# Fitting a nanobody to the loops of a Neglectibacter lipoprotein

How does a binder grip a surface where greasy and polar groups sit side by side? This site on a lipoprotein from Neglectibacter timonensis consists mostly of loops, which mix hydrophobic side chains with charges, hydroxyls and exposed backbone. Covering the former must be balanced against the cost of stripping water from the rest.

Target sequence: MMKKSYFSLFLLTAALLLTGCAADKSAGPELRTYAYTASEEPVKPTLQFQEDGQFQFSYSVLSSQILCGAYEVQDDSLLLKAEGDSGIYVFRLNGEFLTFDAKASPKLPGFASIPDGAVFR

Starting nanobody (VHH): QVQLVESGGGSVQAGGSLRLSCAASGVVSRISVLGWFRQAPGKQREFVAAIDTATGKTYYADSVKGRFTITRDNAKNTMYLQMDSLKPEDTAVYYCNAAVRLEEYIHRQYWGQGTQVTVSS

Co-folded model of the target and the binder:
């Protein structure tokens, strides 16, 4: 009987094969720190994602605030829902990179030097 | 680990001057930015001034430009804030801050205990 016992190896491999087309390899960002490496600031802006679905967006060392909250992915848009009614910051998922969408995001303070299209890698 | 010790705070009449000092010790070779922040009663902590330790470039909040000067003595790992033309609105606890590089794009901020500056009319 195929179903009953082949079992452990077969189940592992069959499950992988049967669910492979549903894999969400591009569903979200990597759980690491992305940096706007082209920044001329001494401490570069960073975006970090955590296992619990939280983010930290440090847009400038000259700010006493780091934006924190939950993130969500909709198609290839990454939505950072900042706590304290600080708005929703939008990035685009581009494979290994995140691209800042300044037009879809709240305006950052003038001392934050992050232009539209800034690549976080 | 970095330790920061402020000194030089006190009381002064409007129009007066004070000079704050911040001595840094510990792993000071990895400090990327030294700066001053302040917090007045009932307000959020706000940026005052900073210096890039590699280039010497300085940064100032608009509210203090032309009145405050940040300098650094590299030999002593000490940063200073010369505060001239003080106003009652400058009354706050002033904190020394260091952004210390842990890895290529990862920094940790360290804070001093704070020193009170009081400007009376």
């Amino acid at each position: 009987m195929m179903k009953k016992s082949y079992f452990s190896l077969f189940l592992l491999t069959a499950a992988l094969l049967l669910t492979g087309c549903a894999a969400d390899k591009s569903a979200g960002p990597e759980l690491r720190t992305y940096a706007y490496t082209a920044s001329e600031e001494p401490v570069k802006p960073t975006l970090q994602f955590q296992e619990d679905g939280q983010f930290q967006f440090s847009y400038s060392v000259l700010s006493s605030q780091i934006l924190c909250g939950a993130y969500e992915v909709q198609d290839d848009s990454l939505l950072l829902k900042a706590e304290g009614d600080s708005g929703i910051y939008v990035f685009r998922l581009n494979g290994e990179f995140l691209t800042f969408d300044a037009k879809a995001s709240p305006k950052l303070p003038g001392f934050a030097s992050i232009p539209d299209g800034a690549v976080f890698r | 680990q970095v330790q920061l010790v402020e000194s030089g705070g006190g009381s002064v009449q409007a129009g007066g001057s004070l000079r704050l000092s911040c001595a840094a010790s510990g792993v000071v070779s990895r400090i990327s930015v030294l700066g001053w922040f302040r917090q007045a009663p009932g307000k959020q902590r706000e940026f005052v001034a900073a210096i890039d330790t590699a280039t010497g470039k300085t940064y100032y909040a608009d509210s203090v430009k032309g009145r405050f000067t940040i300098t650094r003595d590299n030999a002593k790992n000490t940063m200073y804030l010369q505060m001239d033309s003080l106003k009652p609105e400058d009354t706050a606890v002033y904190y020394c801050n260091a952004a210390v590089r842990l890895e290529e794009y990862i920094h940790r901020q360290y804070w001093g205990q704070g020193t009170q500056v009081t400007v009376s009319s």

Numbering runs sequentially along each chain, without an antibody numbering scheme. Every structure here is a prediction, and every verdict on binding comes from scoring those structures rather than from measurement. Each mutant is compared with the parent, the best design so far. Substitutions are always in the binder, and target residues are labelled as such.

## The CDR2 and CDR3 side chains

Problem: Y59, in CDR2, rests against target L62. What does Y59R do?

Solution: The mutant ranks higher and becomes the parent. R59 keeps the L62 contact, forms a salt bridge with target E41 and hydrogen-bonds to the backbone of target F111. Binder Q109 also settles against target V61. Arginine probably suits this spot because its hydrocarbon stem can lie along the leucine while its charged tip reaches polar partners.

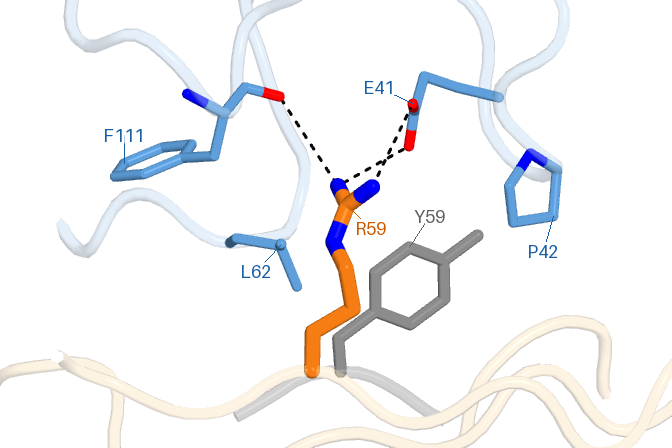
Y59R near target E41, P42, L62 and F111, with the old side chain gray, the new one orange and target residues blue. In every panel, a dashed line is a polar contact in that particular model; the description keeps to bonds found in a majority of the models.

Problem: L102, in CDR3, has no lasting contact with the target. Does L102I matter?

Solution: The ranking is essentially unchanged, and the parent stays. I102 also stays clear of the target, so reshaping this side chain seems to have little to act on.

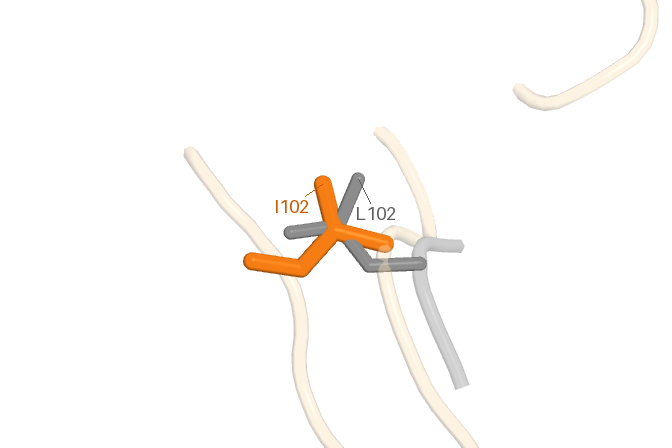
L102I, with no target residue close enough to draw.

Problem: S32 grazes target P42 and V43, D52 sits against P42, and Y105 lies across target A35, T37 and K44. How do S32G, D52Y and Y105E fare together?

Solution: Predicted binding is weaker. Y52 keeps P42 and hydrogen-bonds to target E41, but G32 has no steady contact and E105 only skims target A35, T37 and T46. Among other shifts, binder V33 leaves target P42, and R59 loses its bond to target F111. Losing the broad ring at 105 is a plausible cause, though none of the three is isolated.

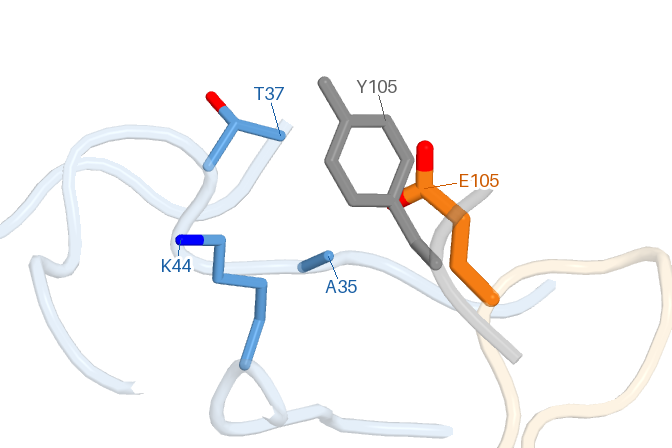
Y105E beside target A35, T37 and K44.

Problem: What happens with Y105T alone, replacing the ring that covers target A35, T37 and K44?

Solution: This mutant is far inferior by the score, and its placement on the target becomes uncertain. Threonine retains a hydroxyl but is probably too short to span the patch.

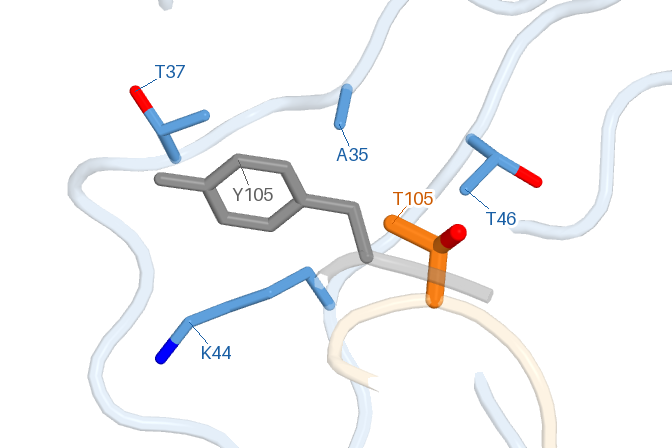
Y105T with target A35, T37, K44 and T46.

## CDR1 and the surface around target P42

Problem: S32 brushes target P42 and V43, V33 touches target P42 and V61, and R59 links target E41, L62 and F111. What comes of S32A, V33I and R59Y?

Solution: The design ranks far lower, with no reliable docking. Restoring tyrosine gives up the salt bridge, but the starting design forms an interface with Y59, so the CDR1 substitutions may contribute too.

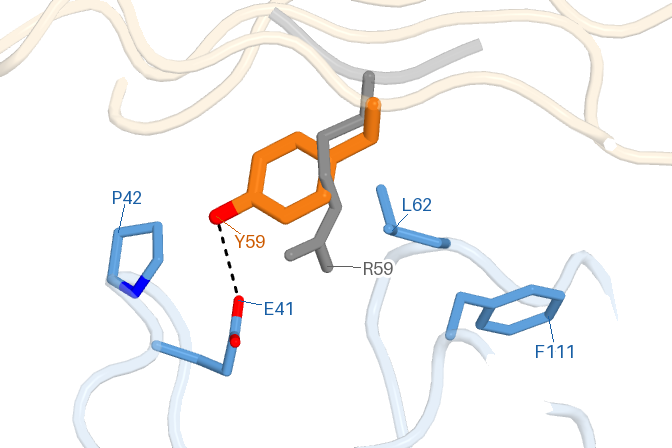
R59Y among target E41, P42, L62 and F111.

Problem: D52 meets target P42, R59 pairs with target E41, and A99 in CDR3 lightly touches target V43 and V61. What is the effect of D52L, R59N and A99P?

Solution: Predicted binding is much weaker, and no trustworthy complex emerges. Asparagine lacks arginine's reach and charge, and proline could distort CDR3, but these effects cannot be separated from the change at 52.

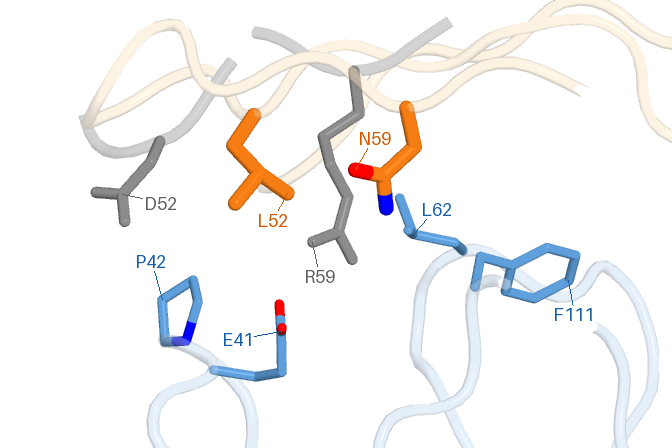
R59N and D52L with target E41, P42, L62 and F111.

Problem: S32 and V33 border target P42, while Y105 covers target A35, T37 and K44. Where do S32H, V33Q and Y105F leave the design?

Solution: It ranks far below the parent, without a dependable binding geometry. Glutamine puts a polar group at a hydrophobic contact, and histidine may crowd the loop. With those alongside, the result cannot show whether Y105 needs its hydroxyl.

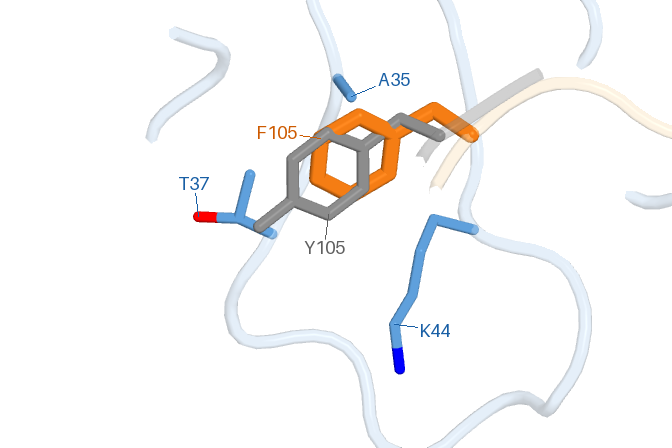
Y105F next to target A35, T37 and K44.

Problem: S32 and D52 lie by target P42, and Q109 in CDR3 leans on target V61. How does the combination S32W, D52M and Q109I perform?

Solution: By the score it is greatly inferior, and the model cannot place it with confidence. All three replace polar side chains with hydrophobic ones. Crowding or lost hydrogen bonding could be responsible, but no contacts are available to check.

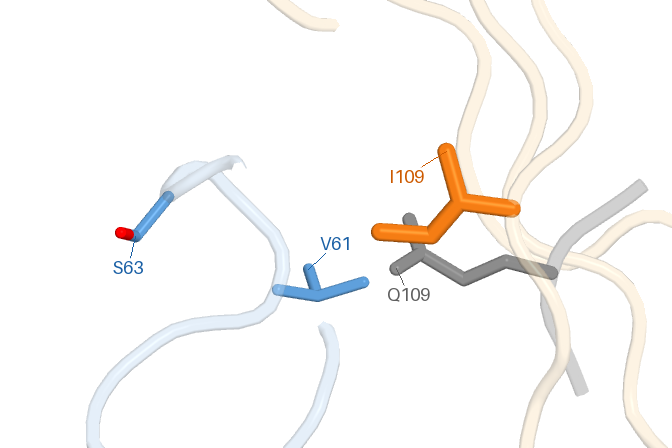
Q109I near target V61 and S63.

Problem: V28, in CDR1, makes no stable contact with the target. What does V28I change?

Solution: The two designs rank about level, so the parent is kept. I28 remains out of contact. Binder Q109 picks up a hydrogen bond to the backbone of target V61, with no evident benefit.

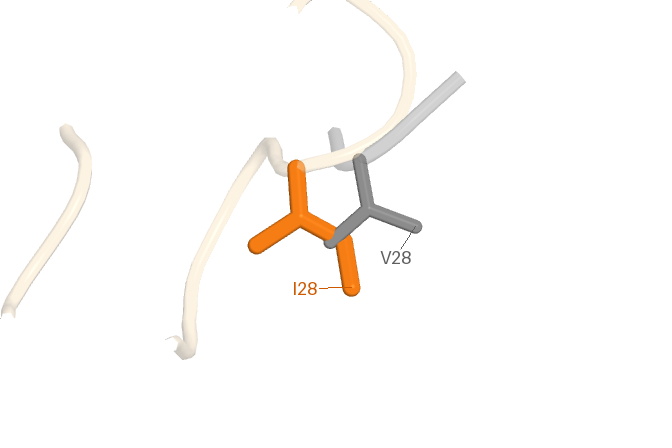
V28I, which has no target residue near enough to show.

## Around target V61 and L62

Problem: R59 reaches target E41, L62 and F111. What follows from R59G?

Solution: Predicted binding is far weaker, and the arrangement of the complex is no longer clear. Glycine removes both stem and charge, and its flexibility may also loosen the binder's backbone.

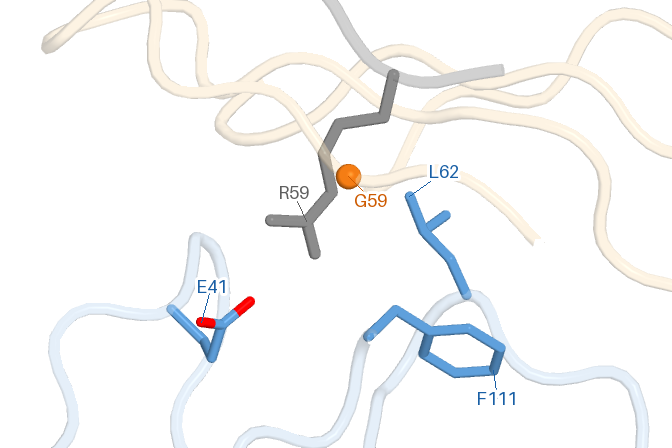
R59G with target E41, L62 and F111.

Problem: A54 and T58 in CDR2 have no steady target contact, while Q109 touches target V61. What do A54R, T58L and Q109R do together?

Solution: The mutant ranks far higher and is the new parent, carrying all three along with R59. R109 lies against target V61 and hydrogen-bonds to the backbone of both V61 and S63. Framework residue F37 gains contact with target S63. R54 and L58 make no steady contacts, which points to R109 as the likely contributor, although indirect help from the other two remains possible.

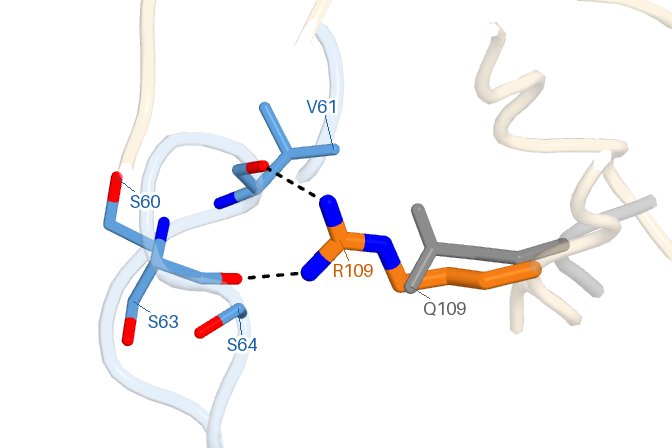
Q109R beside target S60, V61, S63 and S64.

Problem: In this parent, R59 still engages target E41, L62 and F111. How does R59H compare?

Solution: It is much inferior by the score. H59 keeps only the L62 contact. Shorter and mostly neutral, histidine apparently cannot supply the salt bridge or the backbone hydrogen bond.

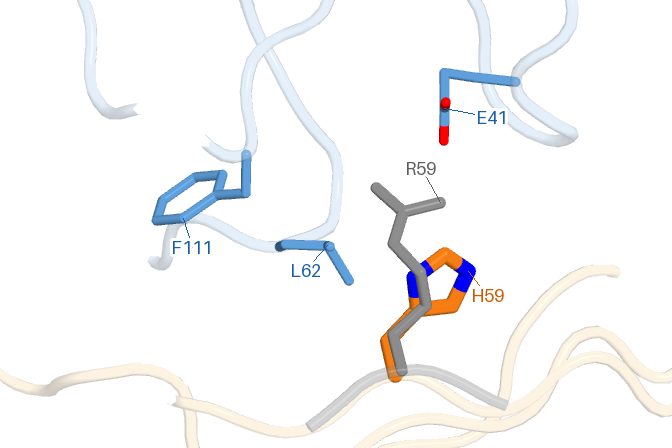
R59H near target E41, L62 and F111.

## CDR3 and its neighbours along the target loops

Problem: H107 rests on target V43. What is the result of H107I?

Solution: The design ranks much lower. I107 still touches V43, and binder R101 gains a hydrogen bond to the backbone of target P42, while F37 loses target S63. A branched side chain may seat CDR3 differently from a flat ring, though the contacts do not fully explain so large a drop.

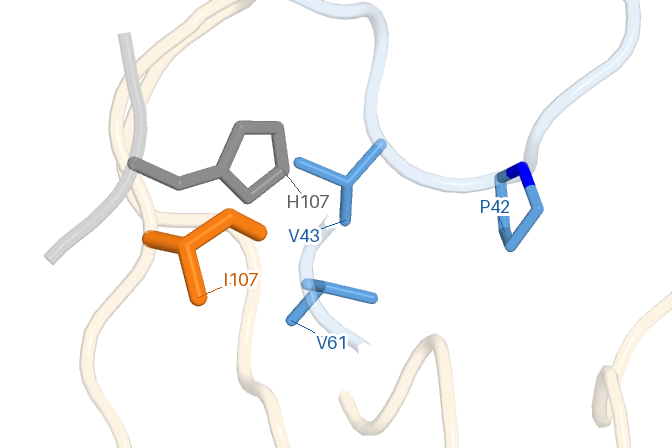
H107I with target P42, V43 and V61.

Problem: And what of H107F, at the same contact with target V43?

Solution: Predicted binding is weaker, though the loss is smaller than with isoleucine. F107 keeps the V43 contact, so the contacts offer no explanation. A ring may preserve part of the fit, with histidine's smaller size or polarity supplying the rest.

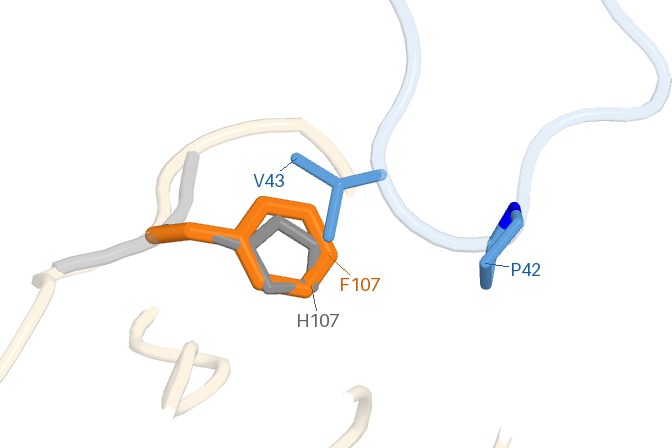
H107F against target P42 and V43.

Problem: D52 contacts target P42, I106 grazes target T33, and R109 bonds to the backbone of target V61 and S63. What happens with D52F, I106L and R109S?

Solution: This combination ranks far lower. F52 touches target P42 and V61, but binder V33 loses P42. L106 just brushes target Q48, and S109 has no lasting contact. The lost backbone bonds probably matter, and the new ring may displace V33, but neither effect is tested alone.

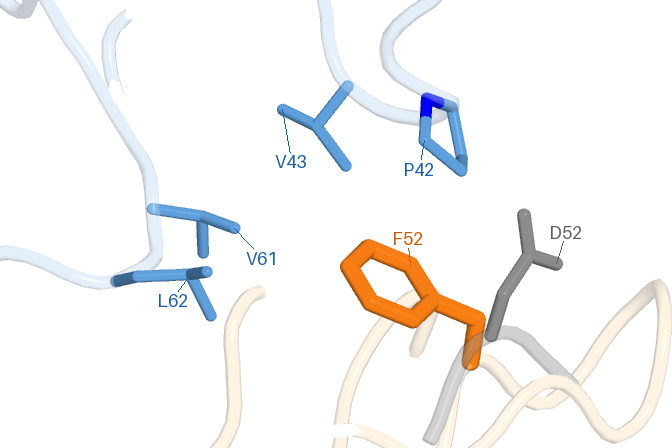
D52F among target P42, V43, V61 and L62.

Problem: S32 skims target P42 and V43, V33 meets target P42 and V61, and R59 ties together target E41, L62 and F111. How do S32V, V33I and R59M fare?

Solution: The score puts this mutant far behind the parent. V32 and I33 keep their predecessors' contacts, binder R54 reaches target P42, and F37 loses target S63. M59 retains only L62. Methionine resembles arginine's stem without its tip, so the missing polar bonds are a likely cause, though the CDR1 changes may share the blame.

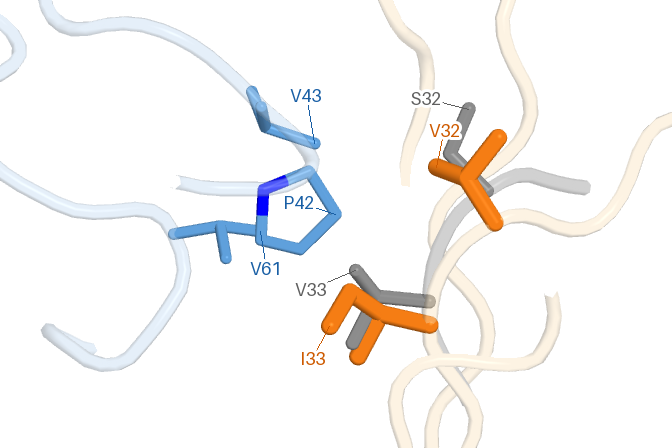
V33I and S32V near target P42, V43 and V61.

Problem: R109 lies on target V61 and hydrogen-bonds to the backbone of V61 and S63. What does R109K do?

Solution: It ranks lower, even though K109 keeps the charge and the same contacts. The contacts alone do not explain this, but arginine's flat, multi-donor tip may meet the backbone carbonyls with better geometry than lysine's single amine.

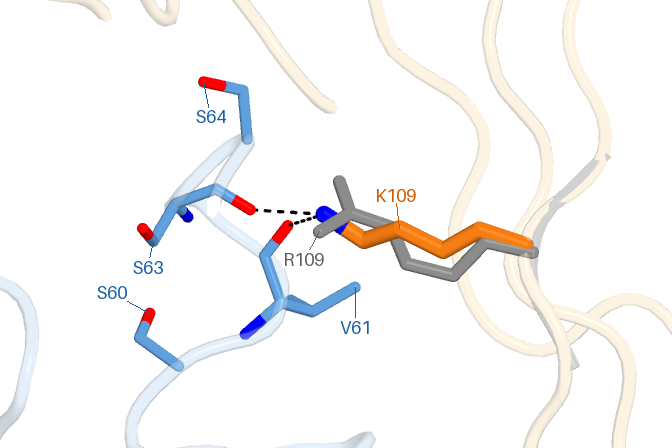
R109K beside target S60, V61, S63 and S64.

Problem: R59 pairs with target E41, E103 has no steady target contact, and R109 holds the backbone of target V61 and S63. What comes of R59Y, E103A and R109K?

Solution: Predicted binding is far weaker. Y59 touches target E41 and L62 and hydrogen-bonds to E41, but lacks the salt bridge and the bond to target F111. K109 keeps its backbone bonds, A103 stays out of contact, and binder F47 gains F111. R109K alone costs less, so the additional loss probably comes from position 59, although E103A is not isolated.

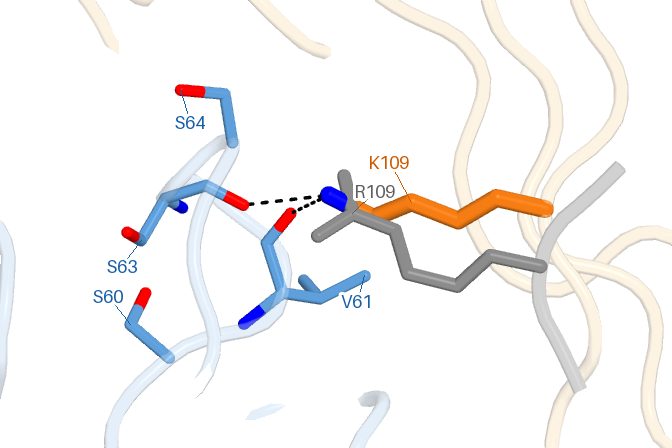
R109K, one of this mutant's substitutions, with target S60, V61, S63 and S64.

## The whole interface

The best design carries A54R, T58L, Y59R and Q109R. It ranks far higher than the start, and its interface is predicted with confidence.

Final sequence: QVQLVESGGGSVQAGGSLRLSCAASGVVSRISVLGWFRQAPGKQREFVAAIDTRTGKLRYADSVKGRFTITRDNAKNTMYLQMDSLKPEDTAVYYCNAAVRLEEYIHRRYWGQGTQVTVSS

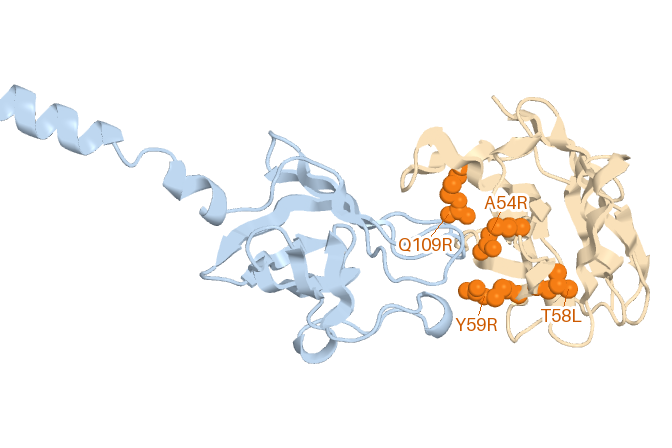
The final complex, with the target pale blue, the binder pale orange and side chains that differ from the start as orange spheres.

The predictions favor arginine at two binder positions. At 59, it covers target L62 while reaching E41 and the F111 backbone. At 109, it lies along target V61 and bonds to the backbone of V61 and S63, and even lysine ranks lower. They also favor a broad side chain, here tyrosine, at 105 over target A35, T37 and K44, and histidine at 107 against target V43.

Around these, binder V33 and D52 meet target P42, while framework residues F37, R45 and F47 hold the target loop from L62 to S64. Their individual needs are less certain, since none is varied alone. Conservative substitutions at 28 and 102 make little difference.

What the predictions disfavor is shortening or neutralizing R59, shrinking Y105, and replacing H107 with a purely hydrophobic residue. In these models, the target prefers side chains that cover its hydrophobic patches while also satisfying the polar groups next door.